Mutating a nanobody against a MIP18 family-like protein

The target was a MIP18 family-like domain-containing protein from Rhodothermales, or possibly one domain of it.

Target sequence: MSMPVPSRLELVERLRSVIDPELGLNIVDLGLIYDLQVSPDGTVEIKLTMTTPACPMSSYIKQEVARVLQRTPGIRRGIIELVWEPPWSPYMIDPEVRRYRFPMYARYY

Starting nanobody: EVQLVESGGGVVQPGGSLRLSCAASGFTISDYVMYWYRQAAGIERELIASINTAGGAFYVDSVKGRFTISRDNSENTMYLQMNSLRAEDTGLYYCTAVDEDYLEFEADGDYGYWGQGTLVTVSS

Predicted structure:
Amino acid sequence: MSMPVPSRLELVERLRSVIDPELGLNIVDLGLIYDLQVSPDGTVEIKLTMTTPACPMSSYIKQEVARVLQRTPGIRRGIIELVWEPPWSPYMIDPEVRRYRFPMYARYY
Amino acid sequence: EVQLVESGGGVVQPGGSLRLSCAASGFTISDYVMYWYRQAAGIERELIASINTAGGAFYVDSVKGRFTISRDNSENTMYLQMNSLRAEDTGLYYCTAVDEDYLEFEADGDYGYWGQGTLVTVSS
Repeated sequence: MSMPVPSRLELVERLRSVIDPELGLNIVDLGLIYDLQVSPDGTVEIKLTMTTPACPMSSYIKQEVARVLQRTPGIRRGIIELVWEPPWSPYMIDPEVRRYRFPMYARYY
Repeated sequence: EVQLVESGGGVVQPGGSLRLSCAASGFTISDYVMYWYRQAAGIERELIASINTAGGAFYVDSVKGRFTISRDNSENTMYLQMNSLRAEDTGLYYCTAVDEDYLEFEADGDYGYWGQGTLVTVSS
């Protein structure tokens, strides 16, 4: 009856379907996921940030994350929290995406 | 008791306008992100617009430029002004309120409070 609880990595891959409409990048590559925990009972807890505080886009992103998680087999409940510390910066963007799409922030090359 | 009551729906011709209201009781909307959803027959509810506590609005592409969400915290009411209505805008329109920083859901349930909705019919 119960579905297997998904792995953290499986959830991250599913969350790549959530796109920030302003930047056209998924929230995983943008570095917006600060924490993601999956309990054996099927509870997922996620801490998200946004590129700017009080962004109207946050309501859309939060709802889309909820939809993706709620539809994932094995998830029974979820908790989504917007967090603001540390403040997001462009250096949190995935290093490969940053190197190819944002070379001004690829200082480690 | 927490309630959200939608009103203002009706029958209009294509190109017409309607103004929907979402009146809240049992809590103060000023602390919440307010949302409008719509549901056409045979389709899941879809988010169409939201307004955050600072008054910043988000719209999905299908309504952008035609719909305007607003809030009046002194009346504890949110509004949706719908202009240039099309047949595809027909459906039940629901409002909901969610804490700006926190959302909790269950796999088999709705999250948040939902009213009965207000019906909008766009027909010639």

Nothing was measured in a laboratory: all structures and effects on binding were computed by a model. Residues are numbered sequentially along each chain, not by an antibody scheme.

The nanobody's CDR3 ran alongside a target strand, pairing backbone to backbone with Gly78, Ile80 and Leu82, while its own Leu103, Phe105 and Tyr111 leaned on the neighboring helix. CDR1, CDR2 and part of the framework covered the target from Pro56 to Gln63, and framework Glu44 formed a salt bridge with target Arg71. This was the first working design.

1. The first mutation, F58Q, replaced a CDR2 ring that rested on target Pro56, Met57 and Tyr60. The design was predicted to bind more weakly and was set aside. Glutamine still reached Pro56 and Met57, but both it and binder Leu47 lost contact with Tyr60, suggesting that this hydrophobic patch preferred a ring to a polar amide.

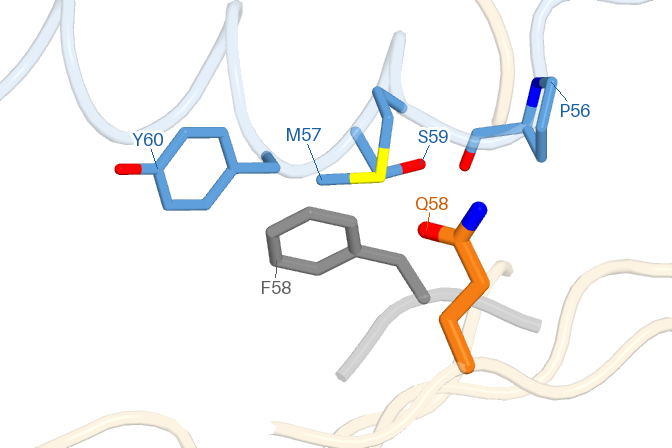
F58Q beside target Pro56, Met57, Ser59 and Tyr60, with the old side chain gray, the new one orange and target residues blue. The close-ups each come from a single predicted structure, whose polar contacts are dashed; the text follows the consensus of the predictions, so the two can differ.

2. F58L/F105L/A107Y changed the same ring and two CDR3 residues. Phe105 had lain between helix and strand, against target residues including Ala66, Leu69, Gln70 and Ile80, and Ala107 had paired with the backbone of target Arg76. This design ranked far lower. The model could not place it reliably, so neither new contacts nor a responsible mutation could be identified.

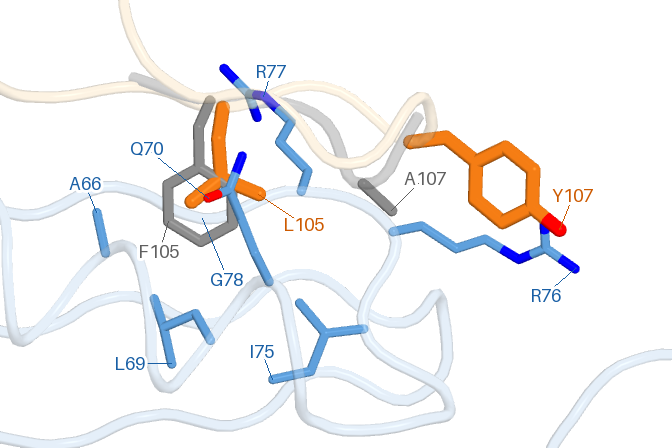
F105L and A107Y with target Ala66, Leu69, Gln70 and Ile75 through Gly78.

3. N52F/E104Q/A107H altered Asn52, which hydrogen-bonded to the backbone of target Ala54; Glu104, which grazed target Gly78 and Ile79; and Ala107, beside target Arg76. By the model, it was far less likely to bind. Again no dependable complex emerged. Both designs with a ring at position 107 had fared badly, hinting at limited room there, though neither isolated that change.

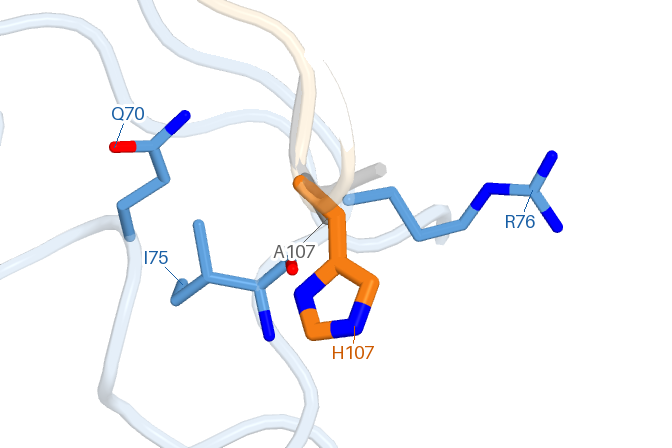
A107H near target Gln70, Ile75 and Arg76.

4. V98S/Y102R/G109Q lay wholly in CDR3. Val98 had brushed target Lys62 and Gln63, Tyr102 had rested on target Ile79, and the Gly109 backbone had bonded to target Gln70. The combination was predicted to bind more tightly and became the working design. Arg102 kept the Ile79 contact and added a salt bridge to target Glu81, while Ser98 stayed peripheral and Gln109 retained the backbone bond. The charge pair was a plausible contributor, but the credit belonged to the set.

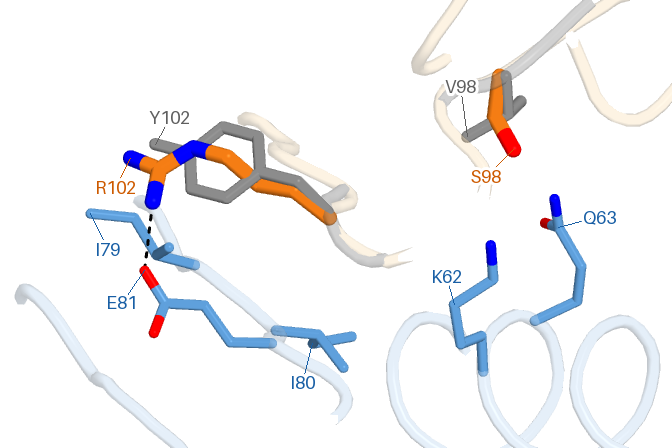
Y102R and V98S with target Lys62, Gln63, Ile79, Ile80 and Glu81.

5. Y35N exchanged a CDR1 tyrosine lying against target Ser59 and Gln63 for a small amide. It was computed to be favorable and was carried forward. Asn35 hydrogen-bonded to Ser59 in place of binder Ser50, binder Tyr37 settled against Gln63, and binder Glu106 gained a salt bridge to target Arg77. A compact polar residue probably suited this polar stretch of helix better than a bulky ring.

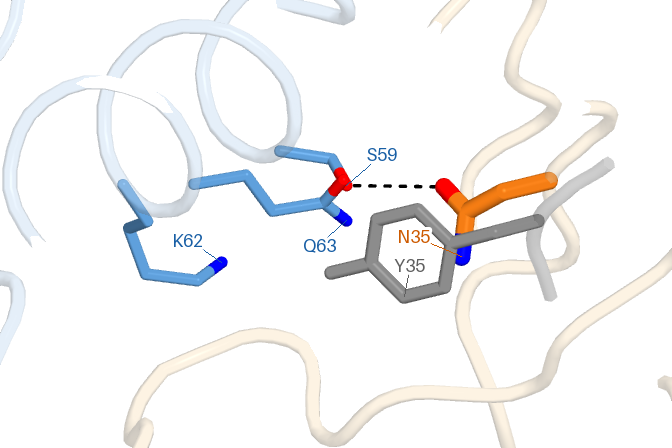
Y35N next to target Ser59, Lys62 and Gln63.

6. S50Q lengthened a CDR2 residue that now only skimmed target Ser59. The mutation was expected to reduce affinity and was dropped. Yet Gln50 lay against target Ser59 and Tyr60 and hydrogen-bonded to the Tyr60 backbone and target Gln63, while nearby bonds rearranged. The added contacts did not explain the result; perhaps immobilizing a flexible amide and stripping away its water cost more than they returned.

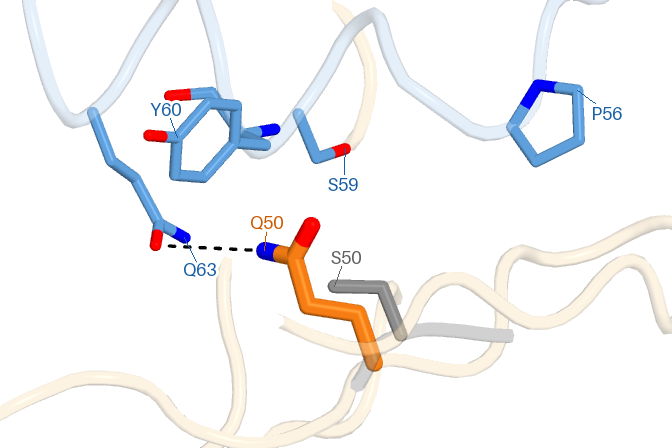
S50Q among target Pro56, Ser59, Tyr60 and Gln63.

7. F105W enlarged the ring wedged between the target's helix, at Ala66, Leu69 and Gln70, and its strand, at Gly78 and Ile80. It ranked higher and joined the working design. Trp105 held those contacts and the backbone bond to Gly78, although binder Leu103 lost some helix contact and binder Arg102 came close to the like-charged target Arg77. The broader indole may have filled the groove more completely.

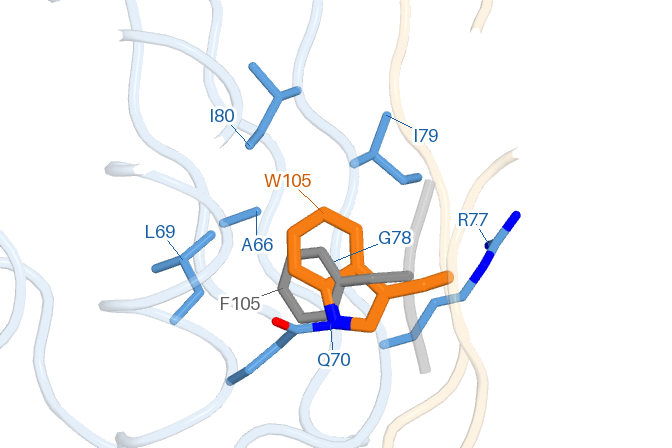
F105W with target Ala66, Leu69, Gln70 and Arg77 through Ile80.

8. V33Y/D101N/W105T changed that tryptophan along with Val33, at the fringe of target Ser59, and Asp101, whose backbone paired with target Leu82. The design was predicted to bind far more weakly. Tyr33 reached target Pro56 and Asn101 preserved the pairing. Thr105 hydrogen-bonded to target Gln70 but no longer touched Leu69 or Ile80, making an underfilled groove a likely, though unisolated, cause.

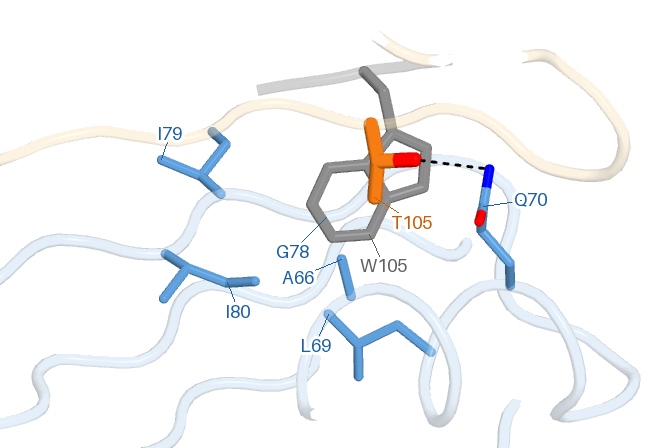
W105T beside target Ala66, Leu69, Gln70 and Gly78 through Ile80.

9. D101N was then made alone, removing the charge from the residue paired with target Leu82. Predicted binding was essentially unchanged, and Asp101 stayed. The backbone bond persisted, as one would expect of a contact that did not use the side chain. The previous design's large drop therefore probably involved V33Y, W105T or both.

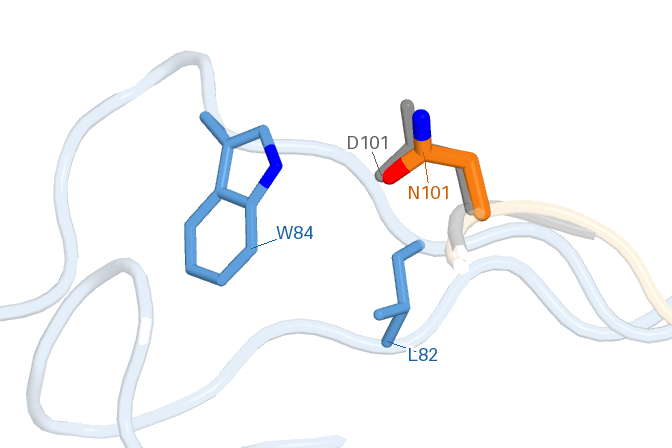
D101N near target Leu82 and Trp84.

10. D101Y/R102Y/W105F replaced Asp101, paired with target Leu82; Arg102, close to target Arg77; and Trp105, in the groove. It was computed to be unfavorable. Tyr101 kept the backbone bond, Tyr102 lay against target Glu81, and Phe105 touched the same residues as tryptophan had. Undoing two previously adopted mutations may have caused the decline, but their effects could not be separated from that of Tyr101.

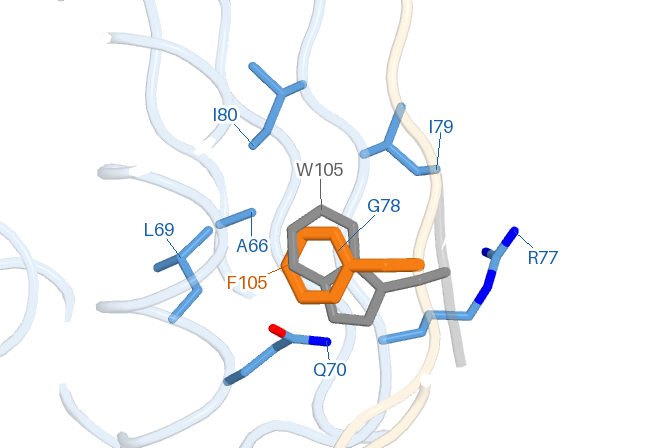
W105F with target Ala66, Leu69, Gln70 and Arg77 through Ile80.

11. Q109V put a branched hydrophobic residue where glutamine had made only glancing contact with target Gln70. The design ranked lower. Val109 found no lasting partner, and binder Leu47 and Tyr111 lost contact with target Gln63 and Ala66, respectively. Direct contacts explained little here; valine's restricted backbone preferences may have shifted the loop.

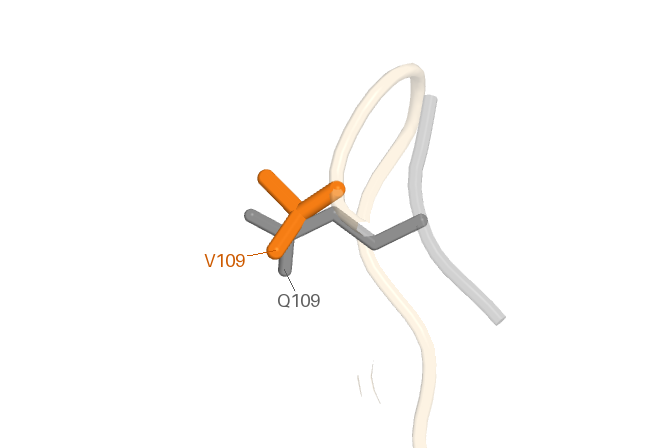
Q109V, with no target residue near enough to be drawn.

12. F58W placed a larger ring where phenylalanine covered target Pro56, Met57 and Tyr60. It ranked about level with the working design and was not adopted. Trp58 met the same residues, so the additional ring surface apparently offered no net benefit.

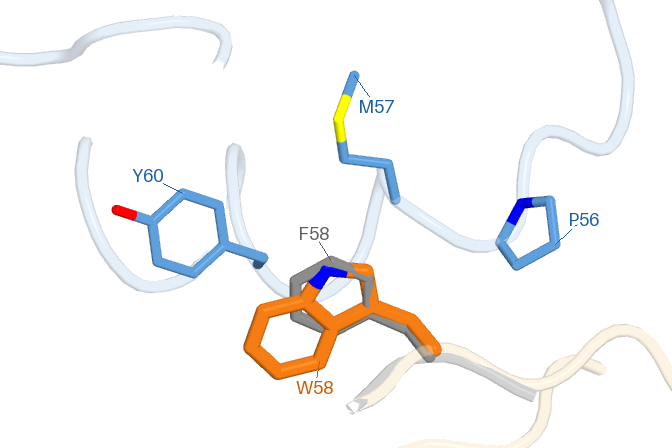
F58W against target Pro56, Met57 and Tyr60.

13. F58Y added a hydroxyl to the phenylalanine on that same patch. The mutation was computed to be roughly neutral, and Phe58 remained. Tyr58 kept the existing contacts and also reached target Pro21. Taken with the glutamine and tryptophan results, this suggested that having an aromatic ring mattered more than which one it was.

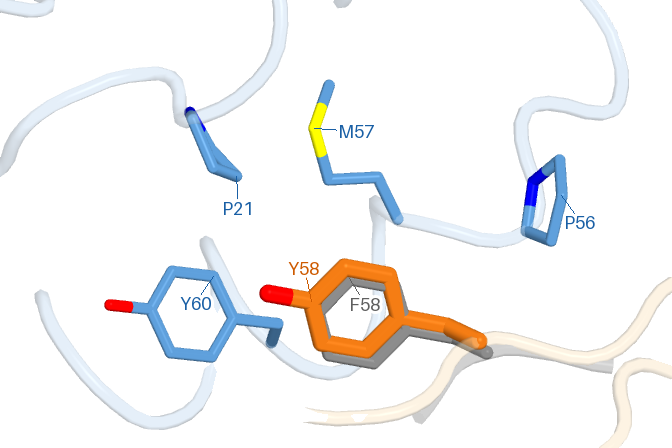
F58Y alongside target Pro21, Pro56, Met57 and Tyr60.

14. G56Q/L103F/Y111T involved Gly56, at the edge of target Pro56; Leu103, against target Lys62 and Ile80; and Tyr111, against target Gln63 and Ala66. The model judged the design less likely to bind. Gln56 now rested on Pro56, Phe103 traded Lys62 for Ala66, and Thr111 fell out of steady contact. Losing the tyrosine's cover over the helix may have outweighed any gains, though no mutation was tested separately.

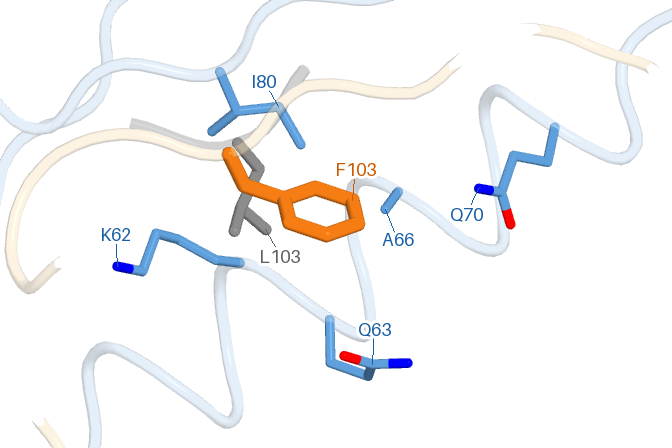
L103F among target Lys62, Gln63, Ala66, Gln70 and Ile80.

15. R102N substituted a short neutral amide for the arginine near target Arg77. It was expected to reduce affinity sharply. Asn102 made only faint contact with target Lys62, Ile80 and Glu81. Removing a like-charge neighbor could not explain the drop. More likely, arginine's length and its ability to pair with Glu81, seen when it was introduced, outweighed any repulsion.

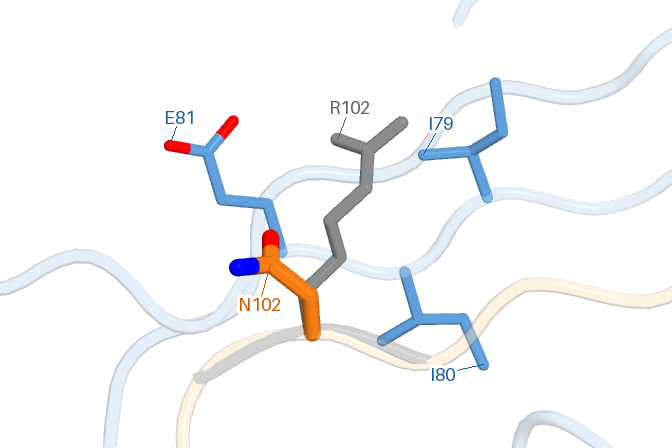
R102N beside target Ile79, Ile80 and Glu81.

16. S50Y introduced a ring where serine scarcely reached target Ser59 and Gln63. The design was predicted to bind more tightly and became the working design. Tyr50 lay against target Ser59 and Tyr60 and hydrogen-bonded to the target backbone at Pro56, Ser59 and Tyr60. Binder Val33 also closed on Ser59, while binder Phe58 lost Pro56. A rigid ring tipped with a hydroxyl could probably fill this space at less cost than the flexible glutamine.

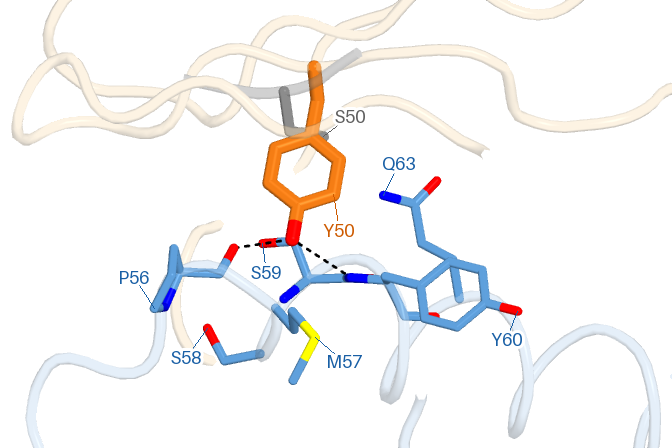
S50Y with target Pro56 through Tyr60 and Gln63.

17. Y50A cut that tyrosine, with its hold on target Pro56, Ser59 and Tyr60, back to a methyl group. The change was computed to be unfavorable, so Tyr50 was kept. Ala50 only grazed Ser59. Binder Asn52 and Phe58 regained their contacts with target Ala54 and Pro56, but these apparently could not replace the ring and its hydroxyl.

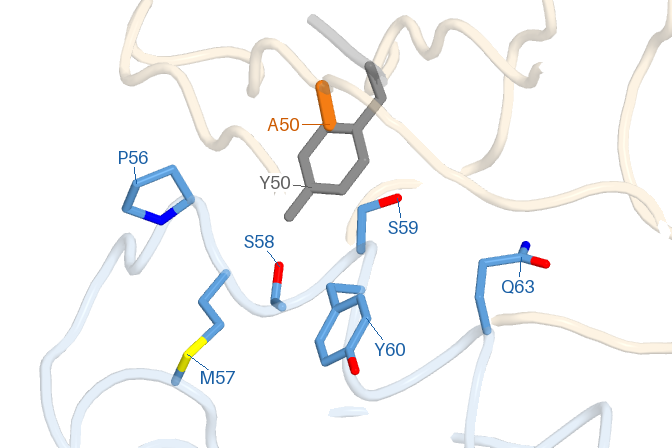
Y50A with target Pro56 through Tyr60 and Gln63.

18. D101I/L103W/E104L altered the CDR3 stretch along the target strand. Asp101 had paired with target Leu82, Leu103 had touched target Lys62, Gln63 and Ile80, and Glu104 had by now formed a salt bridge with target Arg77 while resting on Ile79. The design ranked far lower, and its position on the target could not be modelled with confidence. Crowding at 103 or loss of the charge pair were possible causes, but there were no contacts to check them against.

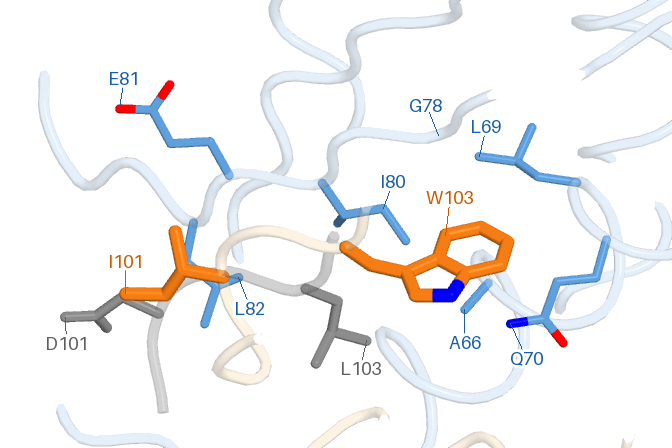
L103W and D101I with target Ala66, Leu69, Gln70, Gly78 and Ile80 through Leu82.

The best design overall was design 16, which carried Y35N/S50Y/V98S/Y102R/F105W/G109Q. It ranked far higher than the starting nanobody, and its interface was predicted with confidence.

Final sequence: EVQLVESGGGVVQPGGSLRLSCAASGFTISDYVMNWYRQAAGIERELIAYINTAGGAFYVDSVKGRFTISRDNSENTMYLQMNSLRAEDTGLYYCTASDEDRLEWEADQDYGYWGQGTLVTVSS

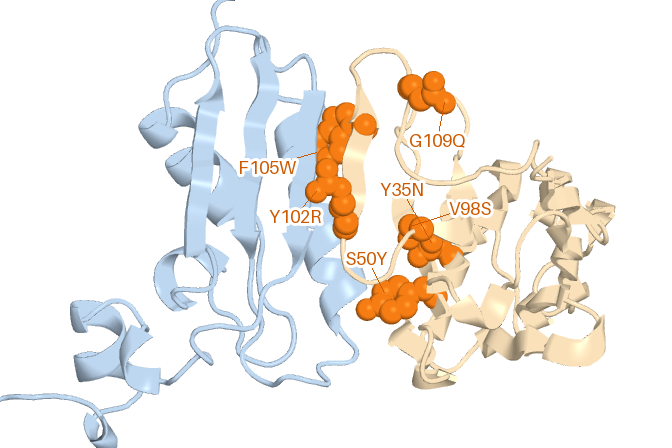
The whole final complex, with the target pale blue, the binder pale orange and the side chains that differ from the start as orange spheres.

The predictions favored a binder whose CDR3 backbone paired with the target from Arg76 to Leu82, through binder positions 101, 103, 105 and 107. On that frame they favored a large aromatic at 105, tryptophan above phenylalanine, between target Leu69 and Ile80, and a long, positive arginine at 102 within reach of target Glu81. Position 101 accepted aspartate or asparagine. Binder Leu103, Glu104, Ala107 and Tyr111 also carried contacts and seemed worth keeping, although they were only ever changed in combinations.

At the start of the target helix, the model preferred a small polar asparagine at binder position 35, a tyrosine at 50 that could both pack and bond to the target backbone, and phenylalanine, tyrosine or tryptophan at 58, over target Met57 and Tyr60.

The predictions argued against glutamine at 50 or 58, alanine at 50, asparagine at 102 and valine at 109. Less certainly, they disfavored shrinking 105 or 111 and enlarging 103 or 107. Extra hydrogen bonds alone did not ensure tighter predicted binding; the size and rigidity of the side chain seemed to matter as well.